# Designing a minibinder against a globin, edit by edit

A tryptophan stood out in this globin's binding site, its broad ring set among phenylalanines, leucines and a methionine, with histidines and charged residues nearby. The starting binder was a helical miniprotein of 63 residues.

Target sequence: MNLDPNVTPYEEIGGAATIRKLVKAFYARVRKHPDLAPIFPGDWAETERKQYLFLTQFLGGPSLYSQEFGHPMLRARHLKFPVTPKRAEAWLSCMQSAMDDIQLKGDIREFIWQRLVQTAHHMVNTNND

Starting binder: MSEEEEKAVLLTLEILRWFGVINREEVREQFEEYRSLSEEDRREFYREAFEEASDYFFELFYS

The two are predicted to dock like this:
């Protein structure tokens, strides 16, 4: 795991090319998943584009998401679709498989993965009734 | 002090920086503050930092 402030996870995994491959592989699985597919609006090209922008910035790449969308108002958006244990597990499974599909490996993969798992567990515990 | 906990805190602060919530100086200052706290206060700091970042984590799942 690299903690150098001048080397972002975005750069360490391979930048835009890797993010594009990851997002494509991820949503190829999500759109077929019965617990996840209904959550999304149905325009998968737009969903993939939005996630590419967000994940890029989430990993320290260019601020393209914020430039187009501003600060995410996630609480209001998620009131319709709470993060349940079943959904979190499905999401993580799709993401883990997508990482395998594109052969994302090494300590940086494990670091990102552990953060996603922690995030999922936190969201399940704090946003579900 | 857990090395894994410190890494998680620093990444959380870096995510806030990448989204423009705090600047690079604030990351350093807040991380130094975190390291000066007792174990009990460190856990509270981490929970608060993670909660601030959670809107961005939810967007990751929702997008």
């Amino acid at each position: 795991m690299n903690l150098d402030p001048n080397v972002t996870p975005y750069e360490e995994i391979g930048g835009a090319a890797t993010i594009r491959k990851l997002v494509k592989a991820f949503y190829a699985r999500v759109r077929k998943h019965p617990d996840l597919a209904p959550i999304f609006p149905g325009d998968w090209a737009e969903t993939e584009r939005k996630q590419y922008l967000f994940l890029t910035q989430f990993l320290g790449g260019p601020s393209l998401y914020s430039q187009e969308f501003g600060h995410p108002m996630l609480r209001a958006r998620h009131l319709k679709f709470p993060v349940t244990p079943k959904r979190a597990e499905a999401w993580l499974s799709c993401m883990q498989s997508a990482m395998d599909d594109i052969q994302l490996k090494g300590d940086i993969r494990e670091f990102i993965w552990q953060r996603l798992v922690q995030t999922a567990h936190h969201m399940v515990n704090t946003n579900n009734d | 002090m857990s090395e894994e906990e410190e890494k998680a805190v620093l990444l959380t602060l870096e995510i806030l920086r990448w989204f423009g919530v705090i600047n690079r100086e604030e990351v350093r200052e807040q991380f130094e503050e975190y390291r000066s706290l007792s174990e009990e206060d460190r856990r509270e700091f981490y929970r608060e930092a993670f909660e601030e970042a959670s809107d961005y984590f939810f967007e990751l799942f929702y997008s």

All structures and outcomes here were computed, and none was checked by experiment. Each candidate was built from the working design, the best one so far, and compared with it. Edits always refer to binder residues.

## Candidate 1: p.Leu11Val

Leu11, in the binder's first helix, rested against the target's Arg115. Shortening it to valine made computed binding go down, and the complex could not be modelled with confidence. Valine has less reach and favors helices less than leucine, either of which may have mattered. The edit was dropped.

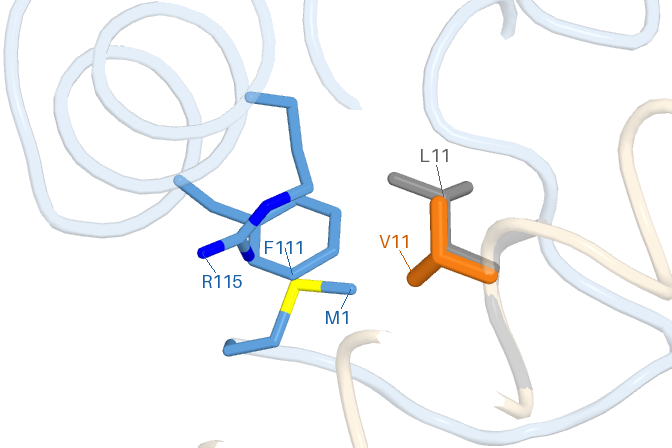
The p.Leu11Val edit, laid onto the earlier design's pose near target Met1, Phe111 and Arg115, with the old side chain gray, the new one orange and target residues blue. Only one of the repeated predictions is pictured each time, with dashes for its possible hydrogen bonds; a bond that most other predictions lack is treated as absent in the text.

## Candidate 2: p.Phe57Leu

In the third helix, binder Phe57 lay against target Phe58, Thr119 and Met123. With leucine there, predicted affinity decreased, and again no reliable binding arrangement emerged. Leucine is hydrophobic too, but probably could not cover the same surface as a flat ring. Phenylalanine stayed.

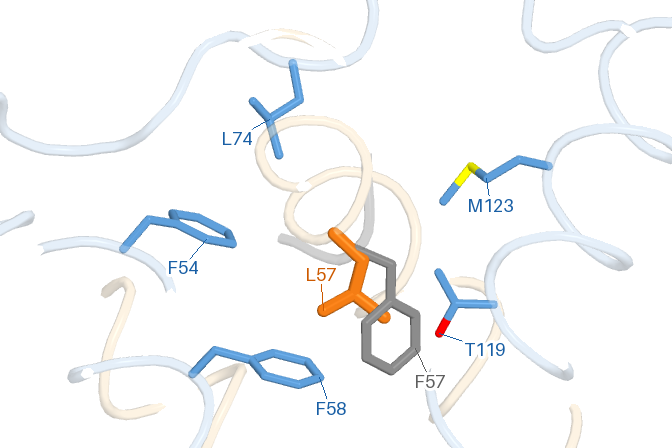
The p.Phe57Leu edit beside target Phe54, Phe58, Leu74, Thr119 and Met123.

## Candidate 3: p.Glu14Tyr

Binder Glu14 only grazed target Pro5, and exchanging it for tyrosine left computed binding about level. The new ring leaned on Pro5 and hydrogen-bonded to the backbone of target Leu3, while binder Phe57 lost touch with target Met123. The additions were apparently too peripheral to yield a net gain, and the edit was not kept.

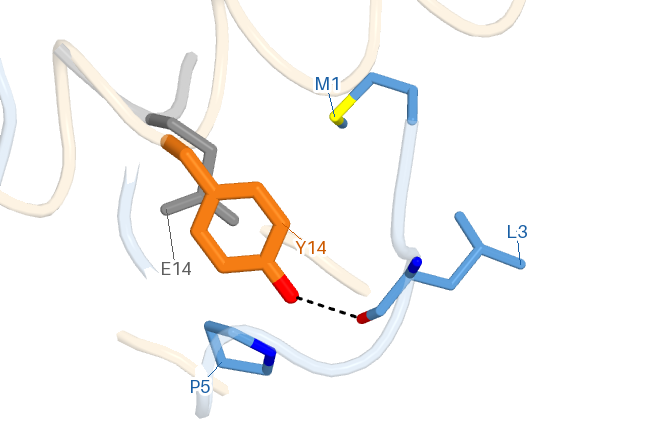
The p.Glu14Tyr edit near target Met1, Leu3 and Pro5.

## Candidate 4: p.Tyr56Trp

Binder Tyr56 sat against His71 and Pro72 in a target loop and hydrogen-bonded to the histidine. Tryptophan in its place sent predicted affinity up sharply.

The larger ring still touched both loop residues and also reached target Phe54 and Tyr65. Binder Glu52 picked up a hydrogen bond to target His71 as well. The likely explanation was that the indole spanned an aromatic patch that tyrosine had only partly covered. This became the working design.

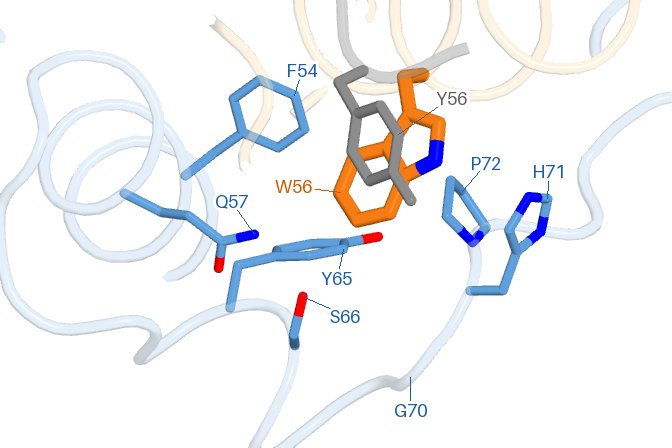
The p.Tyr56Trp edit among target Phe54, Tyr65, His71, Pro72 and their neighbors.

## Candidate 5: p.Leu60Gln

Binder Leu60 nestled against target Phe54 and Trp91, the tryptophan mentioned at the outset, while its backbone hydrogen-bonded to target Gln51. Computed binding went down when it became glutamine.

The glutamine touched the same rings and made a hydrogen bond to Gln51, so the contacts looked much alike. However, burying an amide means stripping away its water, and the bond probably did not repay that cost. Leucine was retained.

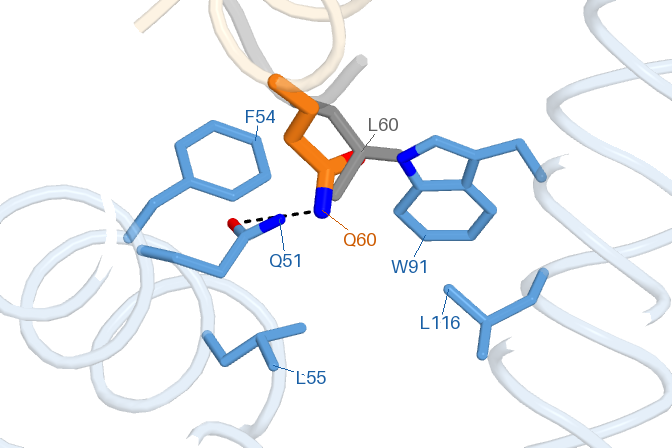
The p.Leu60Gln edit with target Gln51, Phe54, Leu55, Trp91 and Leu116.

## Candidate 6: p.Phe57Met and p.Glu59Asp

In the working design, binder Phe57 contacted target Val83, Thr119, Ala120, Met123 and Val124. Binder Glu59 lay against target Phe54, Tyr65 and Pro72, hydrogen-bonding to Tyr65 and forming a salt bridge with Arg77. Changing them to methionine and aspartate, respectively, produced a large decrease in predicted affinity.

Methionine touched target Thr119, His122 and Met123 but missed Val83, Ala120 and Val124. The shorter aspartate held on to Phe54 and Tyr65 but lost Pro72 and the salt bridge. Either edit could have been responsible, and both were discarded.

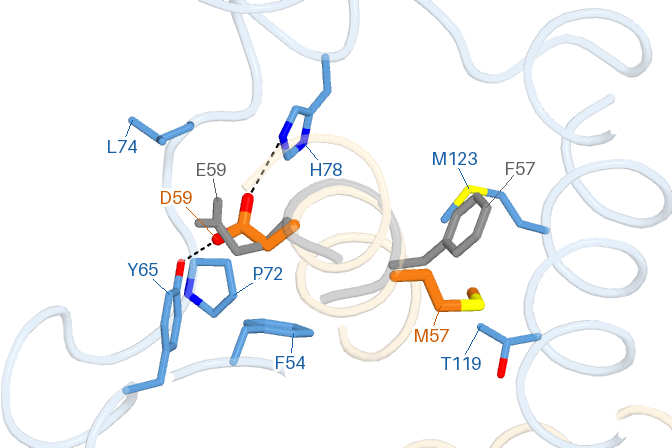
The p.Phe57Met and p.Glu59Asp edits with target Phe54, Tyr65, Pro72, Thr119, Met123 and nearby residues.

## Candidate 7: p.Lys7Arg

Binder Lys7, early in the first helix, had no lasting contact with the target. Arginine made no real difference to computed binding. It found no steady partner either, as might be expected when one positive side chain replaces another away from the interface. The working design kept lysine.

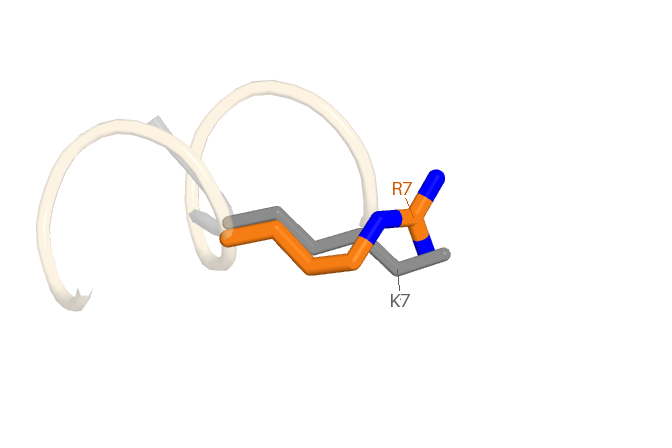
The p.Lys7Arg edit, with no target residue close enough to be drawn.

## Candidate 8: p.Leu60Lys

This candidate put lysine in place of binder Leu60, the residue against target Phe54 and Trp91 whose backbone bonded to Gln51. Predicted affinity decreased steeply, and the binder's placement became uncertain. Burying a charge in that hydrophobic pocket was plausibly even costlier than burying glutamine's neutral amide. The edit was set aside.

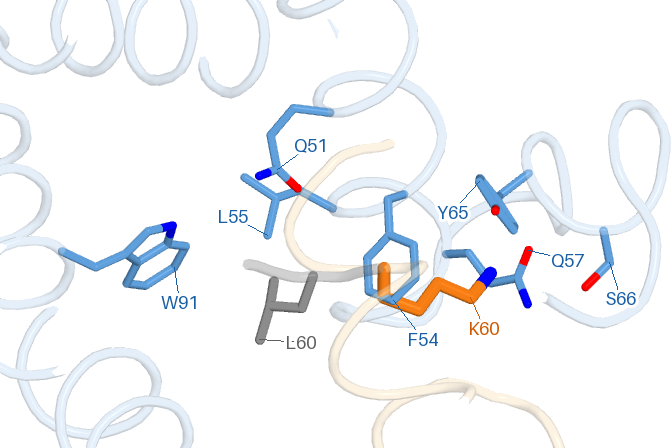
The p.Leu60Lys edit, laid onto the earlier design's pose near target Gln51, Phe54, Tyr65 and Trp91.

## Candidate 9: p.Glu51His

Binder Glu51 touched target Arg75 and formed a salt bridge with it. After the switch to histidine, computed binding was essentially unchanged, although the new residue made no consistent target contact. Exposed salt bridges compete with water, and this one seemed to contribute little. The edit was not carried forward.

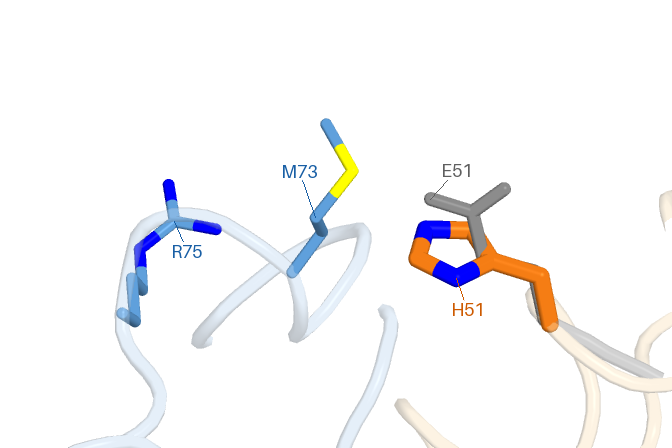
The p.Glu51His edit near target Met73 and Arg75.

## Candidate 10: p.Phe57Leu

Leucine was tried at binder position 57 again, now alongside Trp56, with the original phenylalanine touching target Val83, Thr119, Ala120, Met123 and Val124. Computed binding went down a long way.

Leucine reached only Thr119 and Met123, and binder Phe50 and Ala53 both lost contact with that target methionine. Like methionine in candidate 6, leucine missed Val83, Ala120 and Val124, suggesting that the full ring was needed to fill this pocket. Phe57 remained.

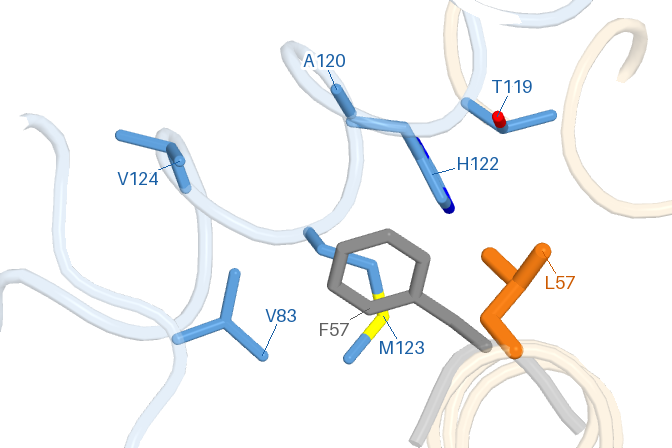
The p.Phe57Leu edit with target Val83, Thr119, Ala120, His122, Met123 and Val124.

## Candidate 11: p.Leu60Val

Here valine replaced binder Leu60 at its seat against target Phe54 and Trp91. The result was a large decrease in predicted affinity.

Valine preserved the Phe54 contact and the backbone bond to target Gln51 but fell short of Trp91. The backbone of binder Phe61 also lost its hydrogen bond to that tryptophan. Being hydrophobic was evidently not enough, and valine's short, branched shape probably fitted poorly. It was not adopted.

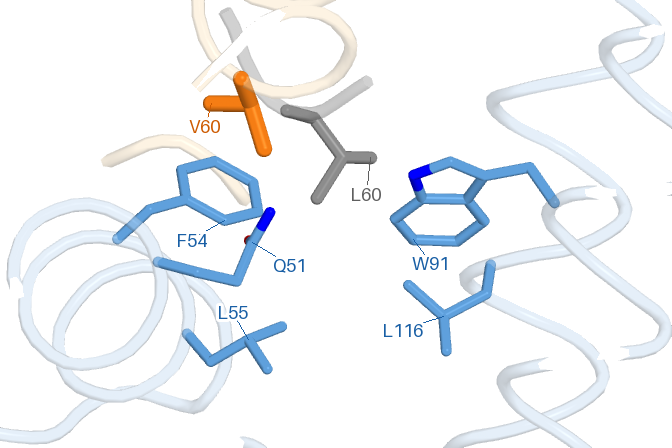
The p.Leu60Val edit with target Gln51, Phe54, Leu55, Trp91 and Leu116.

## Candidate 12: p.Ala53Trp and p.Leu60Met

Binder Ala53, which touched target Met123, became tryptophan, and binder Leu60, against target Phe54 and Trp91, became methionine. Together they drove computed binding far down and left no trustworthy model of the complex. Crowding by the much larger tryptophan was a plausible cause, but this candidate alone could not separate the edits. Neither was kept.

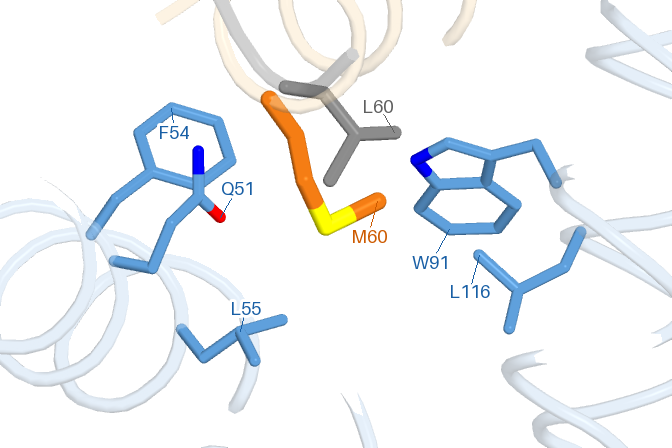
The p.Leu60Met edit of this pair, near target Gln51, Phe54, Leu55, Trp91 and Leu116.

## Candidate 13: p.Phe61Met

Binder Phe61 pressed against target Val83, Arg87 and Trp91, with a backbone hydrogen bond to Trp91. Predicted affinity increased when methionine took over.

The methionine gave up Arg87 but kept the other interactions. Elsewhere, binder Tyr62 gained contact with target Pro82, and binder Leu11 with target Gln118. A flexible chain may have let the end of the helix settle more comfortably, though the contacts did not clearly explain the gain. Met61 joined the working design.

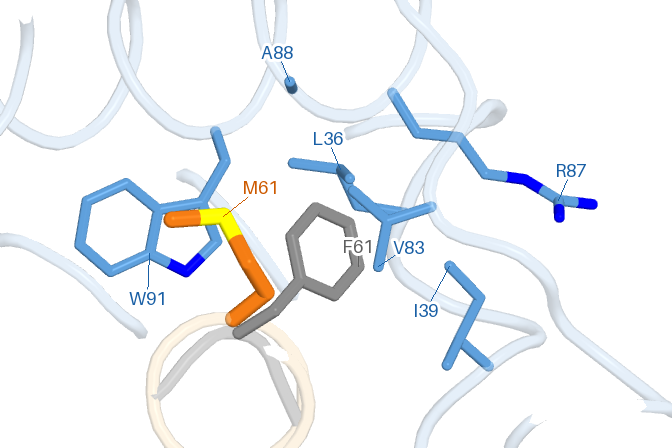
The p.Phe61Met edit among target Ile39, Val83, Arg87, Trp91 and their neighbors.

## Candidate 14: p.Phe50Leu and p.Leu60Met

Binder Phe50 lay on target Met123 and Thr126, and binder Leu60 still met target Phe54 and Trp91. With leucine at 50 and methionine at 60, computed binding went up.

Leu50 touched only Thr126. Met60 kept the old contacts, including the backbone bond to target Gln51, and extended to target Phe58 and Leu116. That extra reach looked useful, but the pair did not show which edit had helped. Both entered the working design.

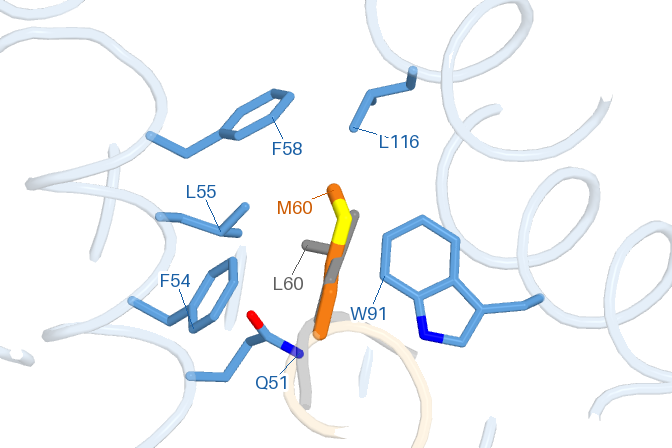
The p.Leu60Met edit of this pair, with target Gln51, Phe54, Leu55, Phe58, Trp91 and Leu116.

## Candidate 15: p.Met60Leu

This edit returned binder Met60, in contact with target Phe54, Phe58, Trp91 and Leu116, to leucine while leaving Leu50 in place. Predicted affinity held roughly steady.

Leucine no longer reached Phe58 or Leu116, so those contacts apparently added little. That pointed to p.Phe50Leu as the likelier source of the previous gain, for reasons the contacts left unclear. The working design kept Met60.

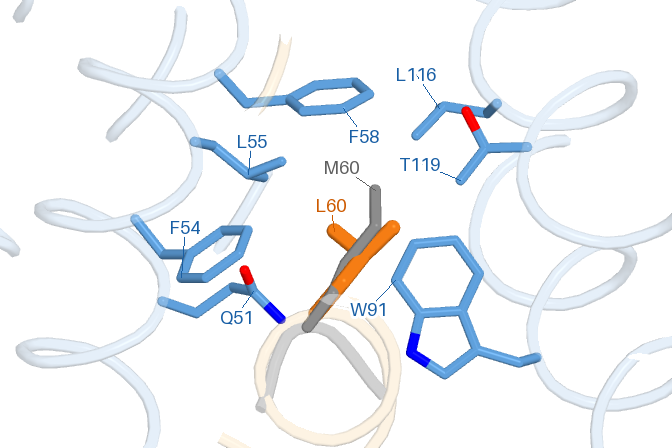
The p.Met60Leu edit with target Gln51, Phe54, Phe58, Trp91, Leu116 and nearby residues.

## Candidate 16: p.Ala53Leu

Binder Ala53, whose methyl group touched target Met123, was enlarged to leucine. Computed binding went down heavily, and no dependable pose was found.

The helix probably passed too close to the target here to admit a large side chain. Since Met60 had proved acceptable, the same crowding would also account for the tryptophan in candidate 12. Alanine stayed.

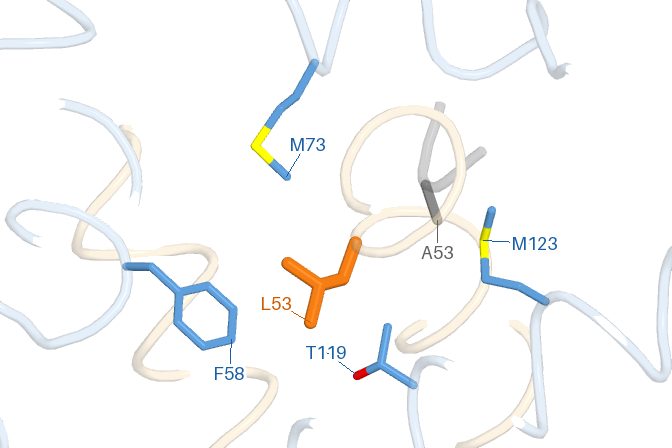
The p.Ala53Leu edit near target Phe58, Met73, Thr119 and Met123.

## Candidate 17: p.Tyr62Phe

Binder Tyr62 rested on target Ile39, Phe81, Pro82 and Val83 and hydrogen-bonded to the Pro82 backbone. Removing its hydroxyl had little effect on predicted affinity.

Phenylalanine kept Ile39 and Val83, exchanging the other partners for target Phe40 and Arg87. The new packing may have offset the lost hydrogen bond. With no clear gain, tyrosine was retained.

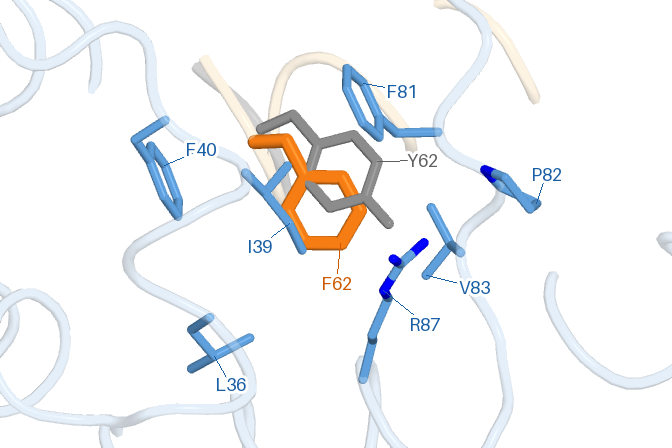
The p.Tyr62Phe edit among target Ile39, Phe40, Phe81, Pro82, Val83 and Arg87.

## Candidate 18: p.Met60Ile

Isoleucine replaced binder Met60 in the pocket lined by target Phe54, Phe58, Trp91 and Leu116. A large drop in computed binding followed.

Isoleucine touched the same rings and traded Leu116 for target Leu55, which hardly explained such a loss. Like valine, though, it branches at the beta carbon, right beside the backbone. That shape may have suited the helix or pocket less well than leucine or methionine did. The edit was rejected.

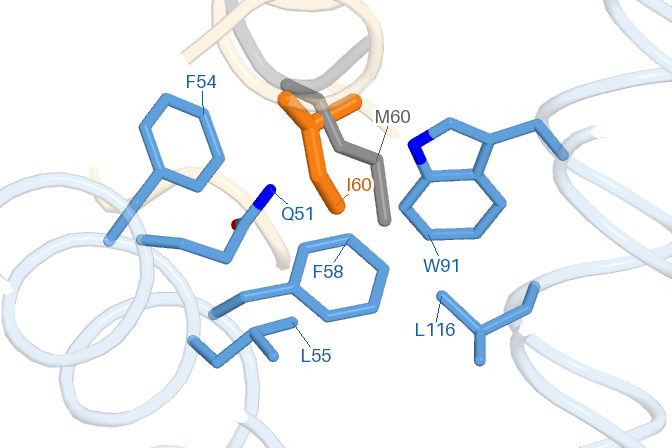
The p.Met60Ile edit with target Gln51, Phe54, Leu55, Phe58, Trp91 and Leu116.

## Candidate 19: p.Trp18Gln

On the first helix, binder Trp18 lay against target Phe58 and Arg115. Predicted affinity decreased greatly with glutamine in its place.

Glutamine touched both residues and even added a hydrogen bond to target Thr119. A slim polar chain presumably could not replace the indole's broad face, which suits both an aromatic neighbor and an arginine. Trp18 was kept.

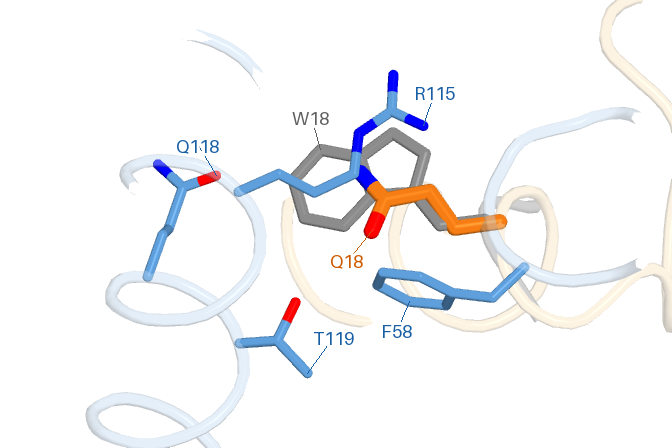
The p.Trp18Gln edit with target Phe58, Arg115, Gln118 and Thr119.

## The final design

The best design overall was candidate 14, carrying p.Phe50Leu, p.Tyr56Trp, p.Leu60Met and p.Phe61Met. Its computed binding was far above that of the start, and its interface was modelled with confidence.

Final binder: MSEEEEKAVLLTLEILRWFGVINREEVREQFEEYRSLSEEDRREFYREALEEASDWFFEMMYS

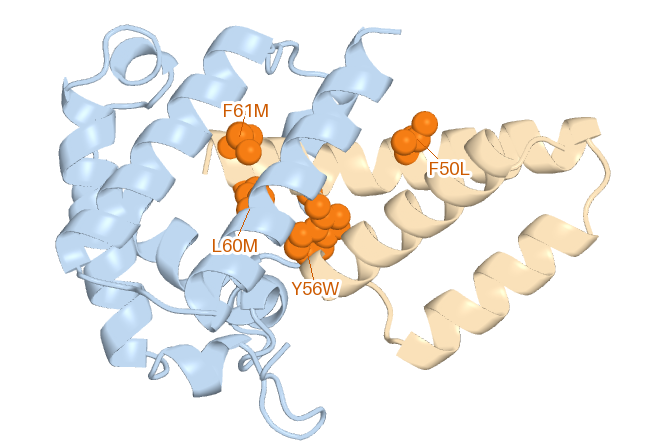
The whole final complex, with the target pale blue, the binder pale orange and the side chains that differ from the start as orange spheres.

## What this target wanted

The predictions favored a hydrophobic face on the binder's third helix, supported by the first. Large aromatics were preferred at three binder positions: Trp56 against target Phe54, Tyr65, His71 and Pro72; Phe57 against target Val83, Ala120, Met123 and Val124; and Trp18 against target Phe58 and Arg115.

Beside target Trp91, the models favored leucine or methionine at binder position 60, and methionine over phenylalanine at 61. Position 53 did best as alanine, leucine seemed preferable at 50, and either tyrosine or phenylalanine served at 62. Binder Glu59, paired with target Lys50 and Arg75 in the final model, looked worth keeping, although it was never changed alone. The edits at binder positions 7, 14 and 51 made little difference.

The predictions argued against bulk at binder position 53, against polar, charged or beta-branched residues at 60, and against shrinking Leu11, Trp18 or Phe57. Overall, they favored a well-fitting nonpolar shape over an extra hydrogen bond.